A binder for this site on the type II toxin-antitoxin system HicA family toxin of Methanococcus maripaludis has to handle two kinds of chemistry at once. Lysines, glutamates and an arginine, which are costly to take out of water, lie close to aromatic and aliphatic side chains across a surface of helices, strands and loops.

The target sequence is: MGNSYKIRKVKSSMKKKGFEEENGGNHLKYYFQDENGNRTSVFTVMSHSWLELKDPYISKISKELNFDDKNQFEKYIECTFSKIDYINVLKKKGILTKE

The starting binder is an antibody Fv: VH: EVQLVESGGGLVQPGGSLRLSCAASGYTFILDFIHWVRQAPGKGLEWIGGIDPLDGRTIFSPKFKGRFTISADTSKNTAYLQMNSLRAEDTAVYYCARYRRGRGFNYWGQGTLVTVSS VL: DIQMTQSPSSLSASVGDRVTITCRASSSVRSIFVHWYQQKPGKAPKLLIYSNNRLQSGVPSRFSGSRSGTDFTLTISSLQPEDFATYYCQQDNLSTDTITFGQGTKVEIK

Predicted structure:
């Protein structure tokens, strides 16, 4: 049993922290923008019809976004894991280029 | 260690049906997609379609929609490719592969041969 | 659907050569990313490069990828004996979820 988050909160948190939302027809797509505003291949999708996000979708999205575990993604949603922290995770994993 | 093992290939007559299995292990099955890709003898890779085991949603190449179906059984960590109305041109090695958005197909099975011949 | 035209279809090269293989996408969109695979006879494909230019874990650094517009390139900086294989690009259009493989490039010993 895990937490459940209102989807509006999840979407808002992601957009504030570097994700660009794009309507992909049946889904909303979220692409992480690097520090220069360039689209990266870090992305996930969310259903237009979701009201809440809960497991196992929390775990699936966490893995797609390259978090170390779902708790790290949950902290990202709750704004206790910053955009800078996330960029550092992506750089450490070689997904973004270190400066 | 992630493993994907295909089974169920063999010889089948034209017009026949065959179900292939892709048994997955070494990861949480519902967290990544499983896709089917085939390769005719001496030919290139051809994408058939895939499934999200989390909710059972499928996507297909337009070429295969209608004749082939994909399913998954999460209690067995297994995806299936059901092939109907088989033709000689369906003769190929059939691979299953794990897909994660933004990462491509990072794990593949060794393939199973399907031969459609009278 | 985005078509991927891979070239050349085959090439002959010697150990130590620099090898370049190109896939061209039929249209330009922000969400196209290309992955590169190596396949040896009788074996499953092996992922080399993902998302245009990211090296897969365990793949030697002589493999690299790049993008220029609609052209996506795999480069082997110094060909080794184990690199004689067939190479495939695969487009991953993240907006449409569609998947297309290039036709393949066979790299043969000269």
């Amino acid at each position: 049993m895990g937490n459940s988050y209102k989807i509006r909160k999840v979407k808002s948190s992601m957009k504030k922290k570097g994700f660009e939302e794009e309507n992909g027809g049946n889904h909303l797509k979220y692409y992480f923008q690097d520090e220069n505003g360039n689209r990266t291949s870090v992305f996930t999708v969310m259903s237009h019809s979701w009201l809440e996000l809960k497991d196992p979708y929390i775990s699936k999205i966490s893995k797609e976004l390259n978090f170390d575990d779902k708790n790290q993604f949950e902290k990202y949603i709750e704004c206790t894991f910053s955009k800078i922290d996330y960029i550092n995770v992506l750089k450490k994993k070689g997904i973004l280029t270190k400066e | 260690e992630v493993q994907l093992v295909e089974s169920g290939g063999g010889l089948v007559q034209p017009g026949g049906s065959l179900r292939l299995s892709c048994a997955a292990s070494g990861y949480t099955f519902i967290l990544d997609f499983i896709h089917w890709v085939r390769q005719a003898p001496g030919k290139g890779l051809e994408w058939i379609g895939g499934i999200d085991p989390l909710d059972g949603r499928t996507i297909f190449s337009p070429k295969f929609k209608g004749r082939f179906t994909i399913s998954a059984d999460t209690s067995k960590n297994t995806a299936y490719l059901q092939m109907n109305s088989l033709r000689a041109e369906d003769t190929a090695v059939y691979y299953c592969a794990r897909y994660r958005r933004g990462r491509g197909f990072n794990y593949w099975g060794q393939g199973t041969l399907v031969t459609v011949s009278s | 659907d985005i078509q991927m035209t891979q070239s050349p279809s085959s090439l002959s090269a010697s150990v130590g050569d620099r090898v370049t293989i190109t896939c061209r996408a039929s249209s330009s969109v922000r969400s196209i990313f290309v992955h590169w695979y190596q396949q040896k006879p009788g074996k499953a494909p092996k992922l080399l490069i993902y998302s245009n230019n990211r090296l897969q874990s365990g793949v030697p650094s002589r493999f690299s990828g790049s993008r220029s517009g609609t052209d996506f390139t795999l480069t082997i900086s110094s060909l080794q004996p184990e690199d004689f294989a067939t190479y495939y690009c695969q487009q991953d259009n993240l907006s449409t979820d569609t998947i297309t493989f290039g036709q393949g490039t066979k790299v043969e010993i000269k």

Every structure and every effect on binding here comes from a computer model's prediction, with nothing measured. Binder residues carry HC for the heavy chain or LC for the light chain, and residues without a prefix belong to the target. Numbering runs sequentially along each chain. Each mutant is made from, and compared with, the best design so far, called the incumbent.

Problem: What happens when LC L94I swaps a CDR-L3 leucine for its isomer?

Solution: Predicted affinity rises, and the mutant becomes the incumbent. Either residue rests against Y31 and F43 on the target's strands and makes backbone hydrogen bonds to K29 and Y31. Isoleucine may fit more snugly, but the unchanged contacts do not explain the gain.

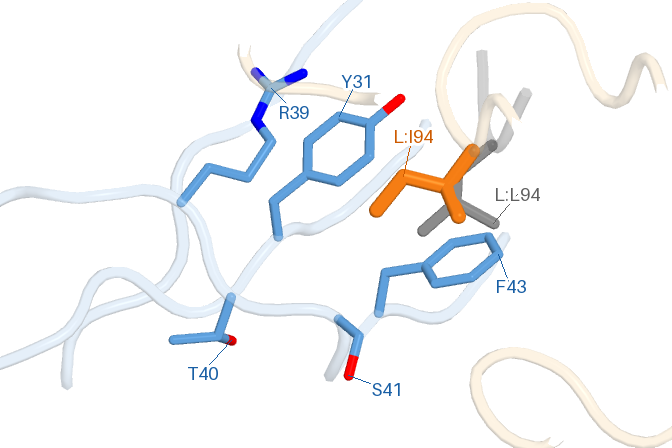
LC L94I is shown with the old side chain gray, the new one orange, and target residues including Y31 and F43 blue. Here and below, any dashes link polar atoms that lie close in one sampled model; only those that persist from model to model count as bonds in the text.

Problem: How does LC R54I, replacing a charge with a hydrocarbon in CDR-L2, fare?

Solution: This mutant is expected to be a stronger binder, so the edit stays. Arginine lies against the target's G94 and I95 and hydrogen bonds to the G94 backbone. Isoleucine keeps only the I95 contact, which suggests that a nonpolar partner suits this loop better than a flexible cation.

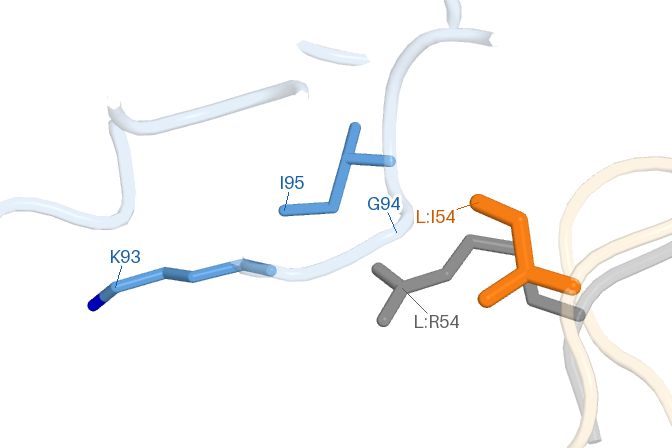
LC R54I appears beside target K93, G94 and I95.

Problem: What comes of two threonines, HC D32T in CDR-H1 and LC R30T in CDR-L1?

Solution: Predicted affinity falls sharply, and the incumbent stands. HC T32 settles against K63 where the aspartate only grazes K60, and HC R100 gains hydrogen bonds to N66 and the K63 backbone. However, LC T30 gives up the arginine's salt bridge to E20 and its packing against R39. That loss may dominate, though the edits are not separated.

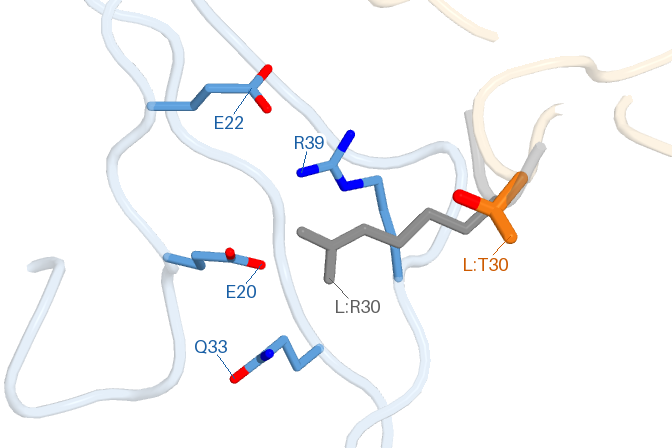
LC R30T is drawn with target E20, E22, Q33 and R39.

Problem: What does proline do in CDR-L3, as LC S95P?

Solution: A much weaker binder is expected, and the edit is dropped. Serine hydrogen bonds to E22 and makes a backbone hydrogen bond to K29, while proline merely brushes K29. Neighboring LC I94 also loses its backbone bond to Y31, and some heavy chain contacts go. Lacking a hydroxyl and an amide hydrogen, rigid proline probably disrupts the loop's bonding.

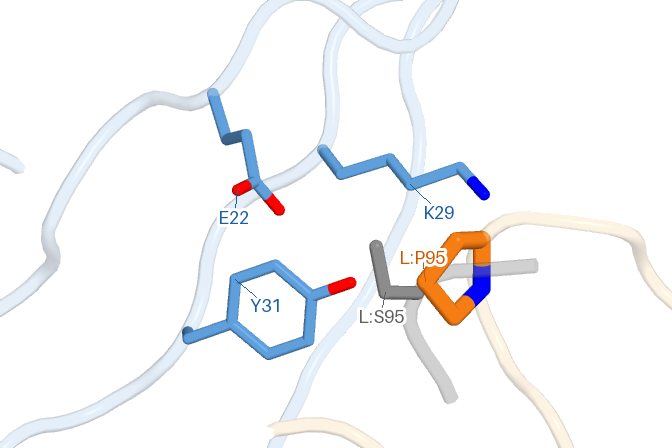
LC S95P is shown near target E22, K29 and Y31.

Problem: How does the binder respond to HC D32I with HC R103K in CDR-H3?

Solution: Predicted affinity falls steeply, so neither edit survives. Lysine keeps the charge but loses the arginine's hydrogen bond to N66, perhaps for want of reach. HC I32 trades a faint contact with K60 for one with N26. Packing of HC R100 against K63 and LC R30 against R39 also disappears, and either edit could be responsible.

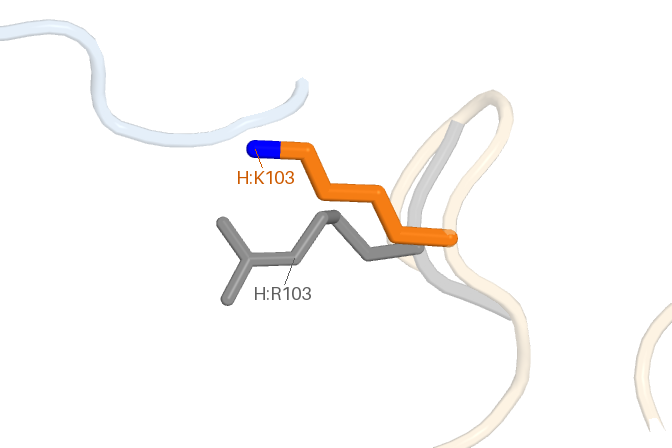
HC R103K is shown with the old binder laid onto the new pose.

Problem: What follows when HC F33K turns a CDR-H1 aromatic ring into a cation?

Solution: The mutant is expected to bind more weakly and is set aside. Phenylalanine lies against the helix residue K60, whereas lysine finds no lasting partner. A ring can cover the hydrocarbon stem of K60, while another positive charge is probably repelled.

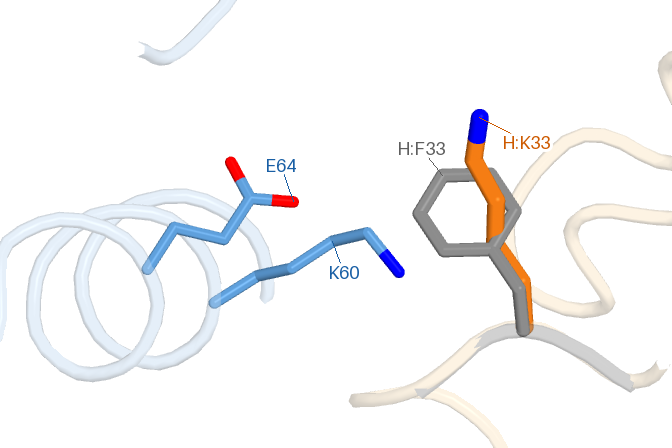
HC F33K appears with target K60 and E64.

Problem: What is the effect of the adjacent edits LC I94W and LC S95N?

Solution: There is a large fall in predicted affinity, and the incumbent remains. Tryptophan covers Y31, S41 and F43 but lacks the backbone bond to Y31. Asparagine loses serine's hydrogen bonds to E22 and K29, and the salt bridge from LC D97 to K29 breaks. Together, the larger side chains may crowd the loop out of position.

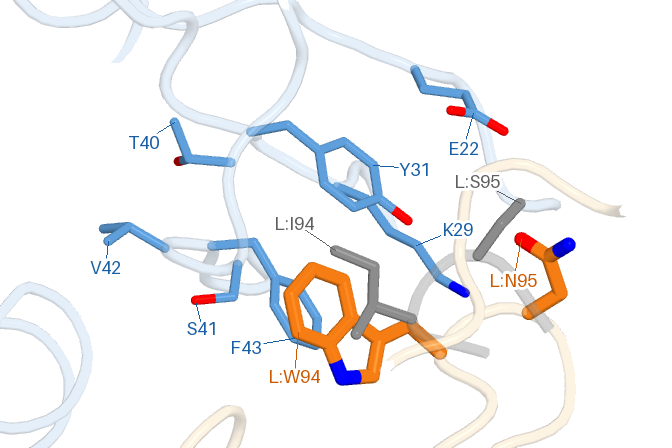
LC I94W and LC S95N are drawn with target residues including E22, K29, Y31 and F43.

Problem: Where do HC L31Y in CDR-H1 and HC L54I in CDR-H2 take the design?

Solution: Predicted affinity rises, and both edits are carried forward. Like the leucine it replaces, HC Y31 lies along S59, K60 and K63 with a backbone bond to K60, and HC I54 still meets P56, Y57 and K60. HC F33 loses its K60 contact, but HC R100 no longer sits close to the like charge of K63. Less repulsion or better coverage of the helix could explain the gain, which cannot be assigned to either edit.

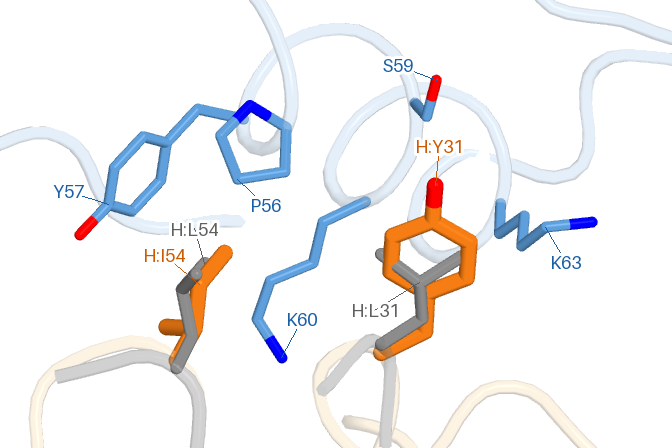
HC L31Y and HC L54I are shown with target P56, Y57, S59, K60 and K63.

Problem: How does HC I54V fare alongside LC S95H?

Solution: The pair is expected to give a weaker binder and is discarded. Valine touches the same helix residues as isoleucine, and histidine keeps serine's bonds to E22 and K29 while adding one to Y31. The contacts offer no clear explanation, a reminder that an extra hydrogen bond guarantees nothing.

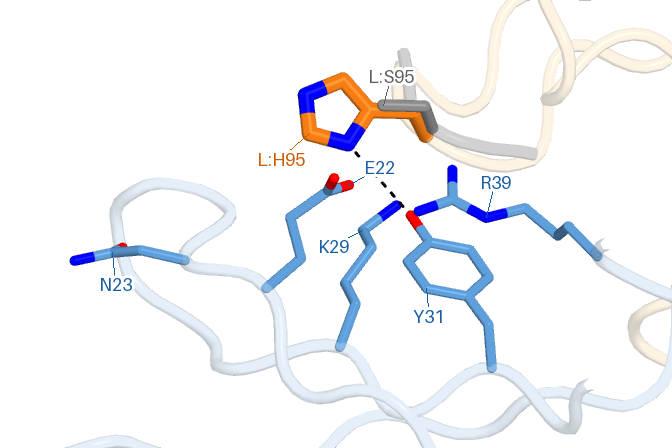
LC S95H appears among target residues including E22, K29 and Y31.

Problem: What if two arginines are replaced, through HC R57S in CDR-H2 and LC R30D?

Solution: Predicted affinity falls, leaving the incumbent in place. LC D30 turns a like-charge encounter with R39 into a salt bridge but forfeits the bridge to E20, and HC S57 loses a glancing contact with H27. HC F33 regains K60, yet hydrogen bonds from LC S31 to R39 and HC Y31 to K60 vanish. The new charge pair apparently cannot cover the combined cost.

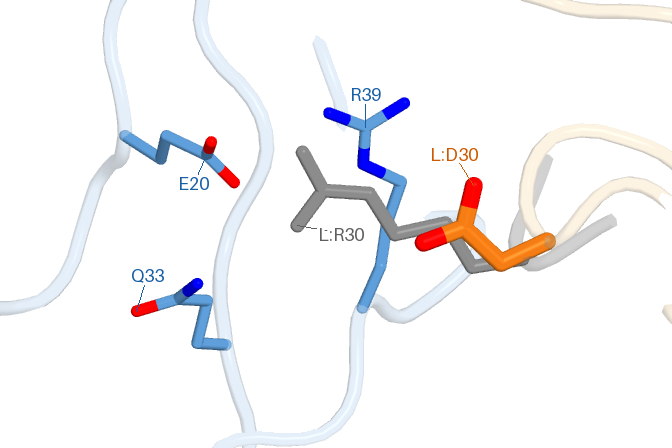
LC R30D is drawn beside target E20, Q33 and R39.

Problem: What happens when LC S31A in CDR-L1 and LC S51A in CDR-L2 each remove a hydroxyl?

Solution: A weaker binder is predicted, so the serines stay. LC S31 hydrogen bonds to R39 and LC S51 to S41, while the alanines only skim those partners. LC R30 packing against R39 and the LC S95 bond to E22 go too. At least one of the hydroxyls seems to help hold this target loop.

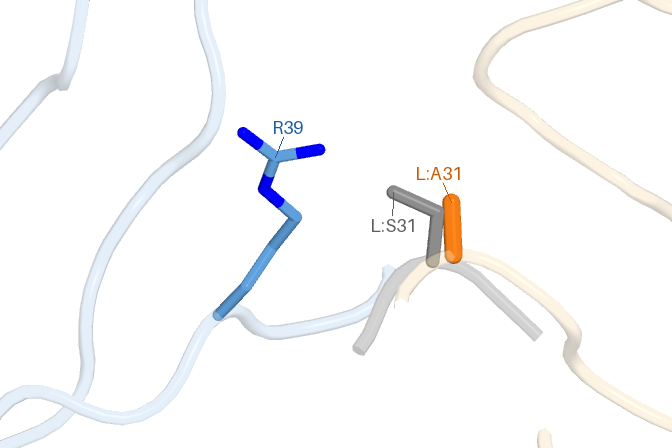
LC S31A is shown next to target R39.

Problem: What does a negative charge in CDR-H3, from HC N106D, do?

Solution: Predicted affinity is essentially unchanged, and the incumbent is retained. Neither side chain makes a persistent contact with the target, which probably explains the indifference.

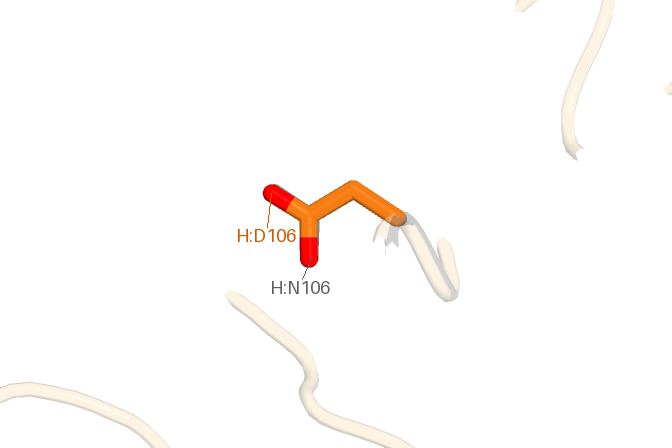
HC N106D is shown with no target residue near enough to draw.

Problem: How does phenylalanine compare with isoleucine in the single edit LC I94F?

Solution: Predicted affinity falls, and isoleucine stays. In this incumbent it packs against Y31, S41 and F43, and the ring does likewise. However, the backbone bond to Y31 is lost, along with the LC S95 bond to E22, suggesting that the added bulk disturbs the loop's alignment.

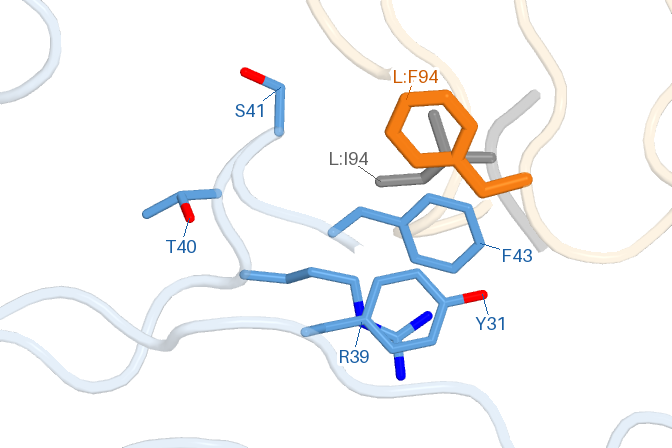
LC I94F appears with target residues including Y31, S41 and F43.

Problem: What does LC S95N do on its own?

Solution: This mutant is expected to be a weaker binder and is not kept. Asparagine only grazes E22 and K29 where serine hydrogen bonds to them, and HC Y31 loses its backbone bond to K60. Polarity alone seems insufficient here, and size and geometry probably matter too.

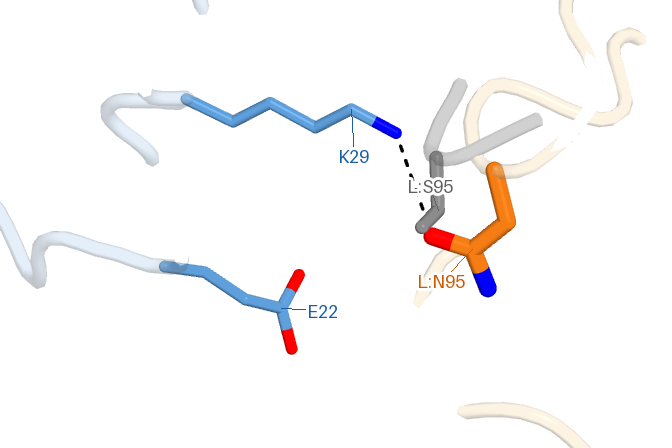
LC S95N is drawn near target E22 and K29, with the old binder laid onto the new pose.

Problem: What results from combining LC S51E and LC I94P?

Solution: Predicted affinity falls a long way, and both edits are rejected. Glutamate keeps the hydrogen bond to S41 and packs against it, but proline loses isoleucine's S41 contact and backbone bond to Y31. The binder shifts on the target, and the links from LC R30 to E20, LC S31 to R39 and HC R100 to E64 disappear. Either a longer side chain or a constrained backbone could drive that movement.

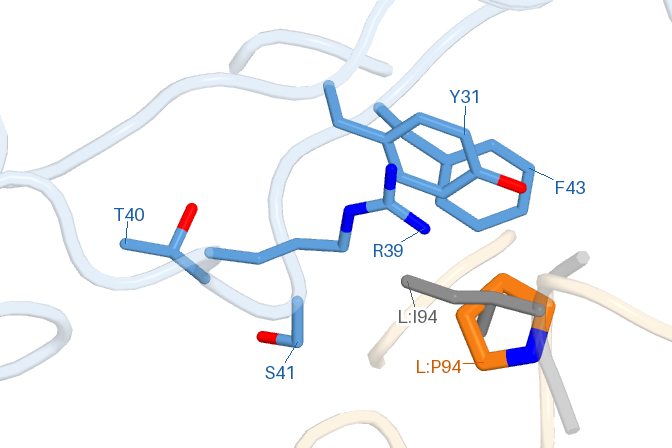
LC I94P is shown with target residues including Y31, S41 and F43.

Problem: How do HC Y99A in CDR-H3 and LC I99L in CDR-L3 affect the design?

Solution: The mutant is expected to be a stronger binder and takes over as the incumbent. Neither position holds a stable target contact before or after, but HC R101 gains packing against T44. The effect is presumably indirect, perhaps through how the loops settle, and could come from either edit.

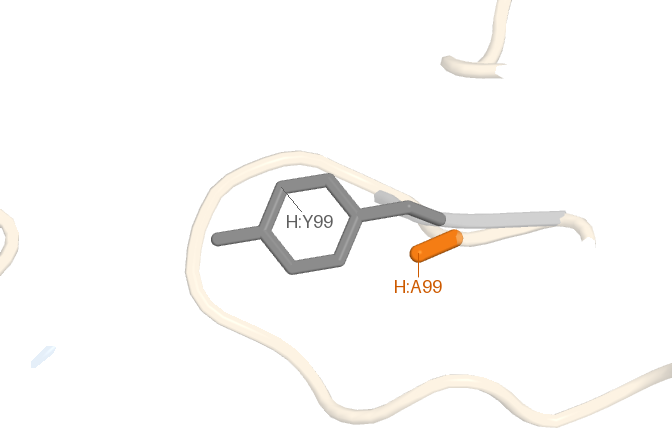
HC Y99A is shown with no target residue in drawing range.

Problem: What comes of HC G102P in CDR-H3 together with LC S95T?

Solution: Predicted affinity falls, so the incumbent holds. Proline presses against S41 and F43, which glycine hardly reaches. Threonine keeps the backbone bond to K29, by now serine's only steady contact, and adds bonds to Y31 and R39. Meanwhile HC R101 moves away from the like charge of K60 but loses T44 and V45, a loss of packing that may outweigh the gains.

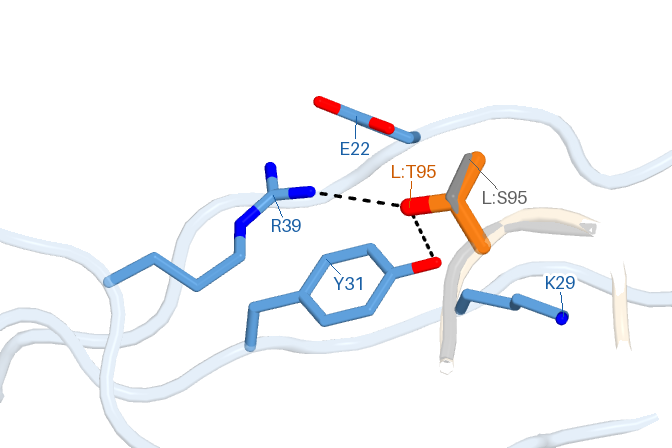
LC S95T appears with target E22, K29, Y31 and R39.

Problem: What happens when LC I54A shrinks one isoleucine and LC I94Y enlarges another?

Solution: A weaker binder is expected, and neither edit is adopted. Alanine loses the packing against target I95 and just brushes target G94. Tyrosine preserves the backbone bonds and still meets S41 and F43, but no longer packs against Y31. Either loss of nonpolar contact could account for the result.

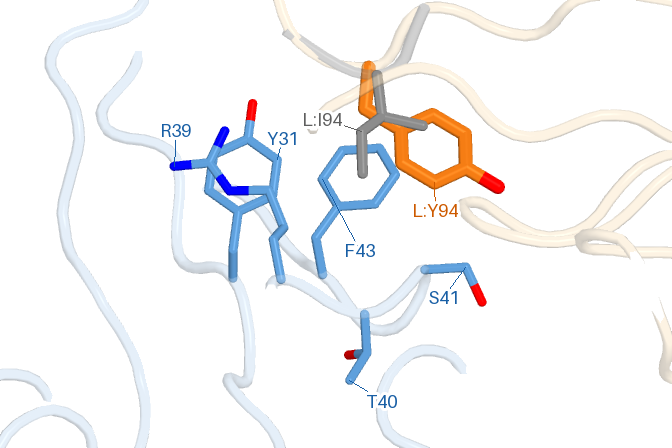
LC I94Y is drawn with target residues including Y31, S41 and F43.

The best design overall carries HC L31Y, HC L54I, HC Y99A, LC R54I, LC L94I and LC I99L. It is expected to be a much stronger binder than the starting Fv, and its interface is predicted with confidence.

Its sequence is: VH: EVQLVESGGGLVQPGGSLRLSCAASGYTFIYDFIHWVRQAPGKGLEWIGGIDPIDGRTIFSPKFKGRFTISADTSKNTAYLQMNSLRAEDTAVYYCARARRGRGFNYWGQGTLVTVSS VL: DIQMTQSPSSLSASVGDRVTITCRASSSVRSIFVHWYQQKPGKAPKLLIYSNNILQSGVPSRFSGSRSGTDFTLTISSLQPEDFATYYCQQDNISTDTLTFGQGTKVEIK

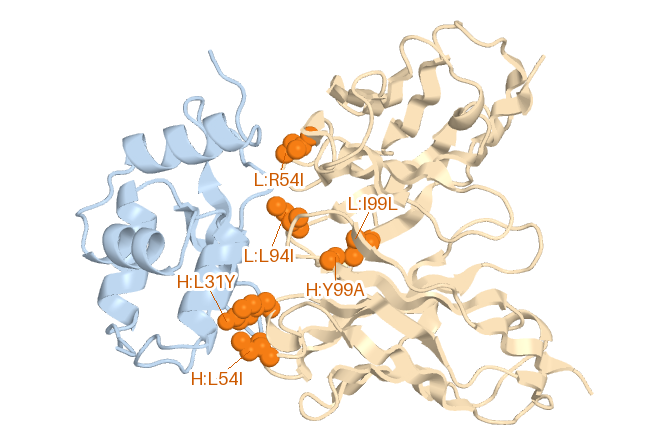
The final complex is shown with the target pale blue, the binder pale orange, and side chains that differ from the start as orange spheres.

On the target's strands, the predictions favor a compact CDR-L3 with its backbone bonds to K29 and Y31 intact. Isoleucine at LC 94 covers Y31, S41 and F43, serine is preferred at LC 95, and LC D97 pairs with K29. Every mutant with an aromatic residue or proline at LC 94, or any replacement of LC S95, has lower predicted affinity, although several carry a second edit.

Along the helix from P56 to E64, the favored design offers broad or branched side chains at HC I30, HC Y31 and HC I54, with salt bridges from HC D52 to K60 and HC R101 to E64. HC R101 also lies across F43, T44 and V45, while HC R100 rests against K63 and E64. A lysine at HC 33, near K60, is best avoided.

At the target's loops, the predictions favor small hydroxyl groups at LC S31 and LC S51 for R39 and S41, and an aliphatic side chain at LC 54 for target I95. They also favor keeping the arginines at LC 30 and HC 103, beside R39 and N66, though the evidence for these and the serines comes from paired edits. LC F33 covers T40 and S41 but is untested. Away from direct contact, HC A99 and LC L99 are favored as a pair. Across the site, the predictions favor refining the packing around existing anchors over adding contacts that displace them.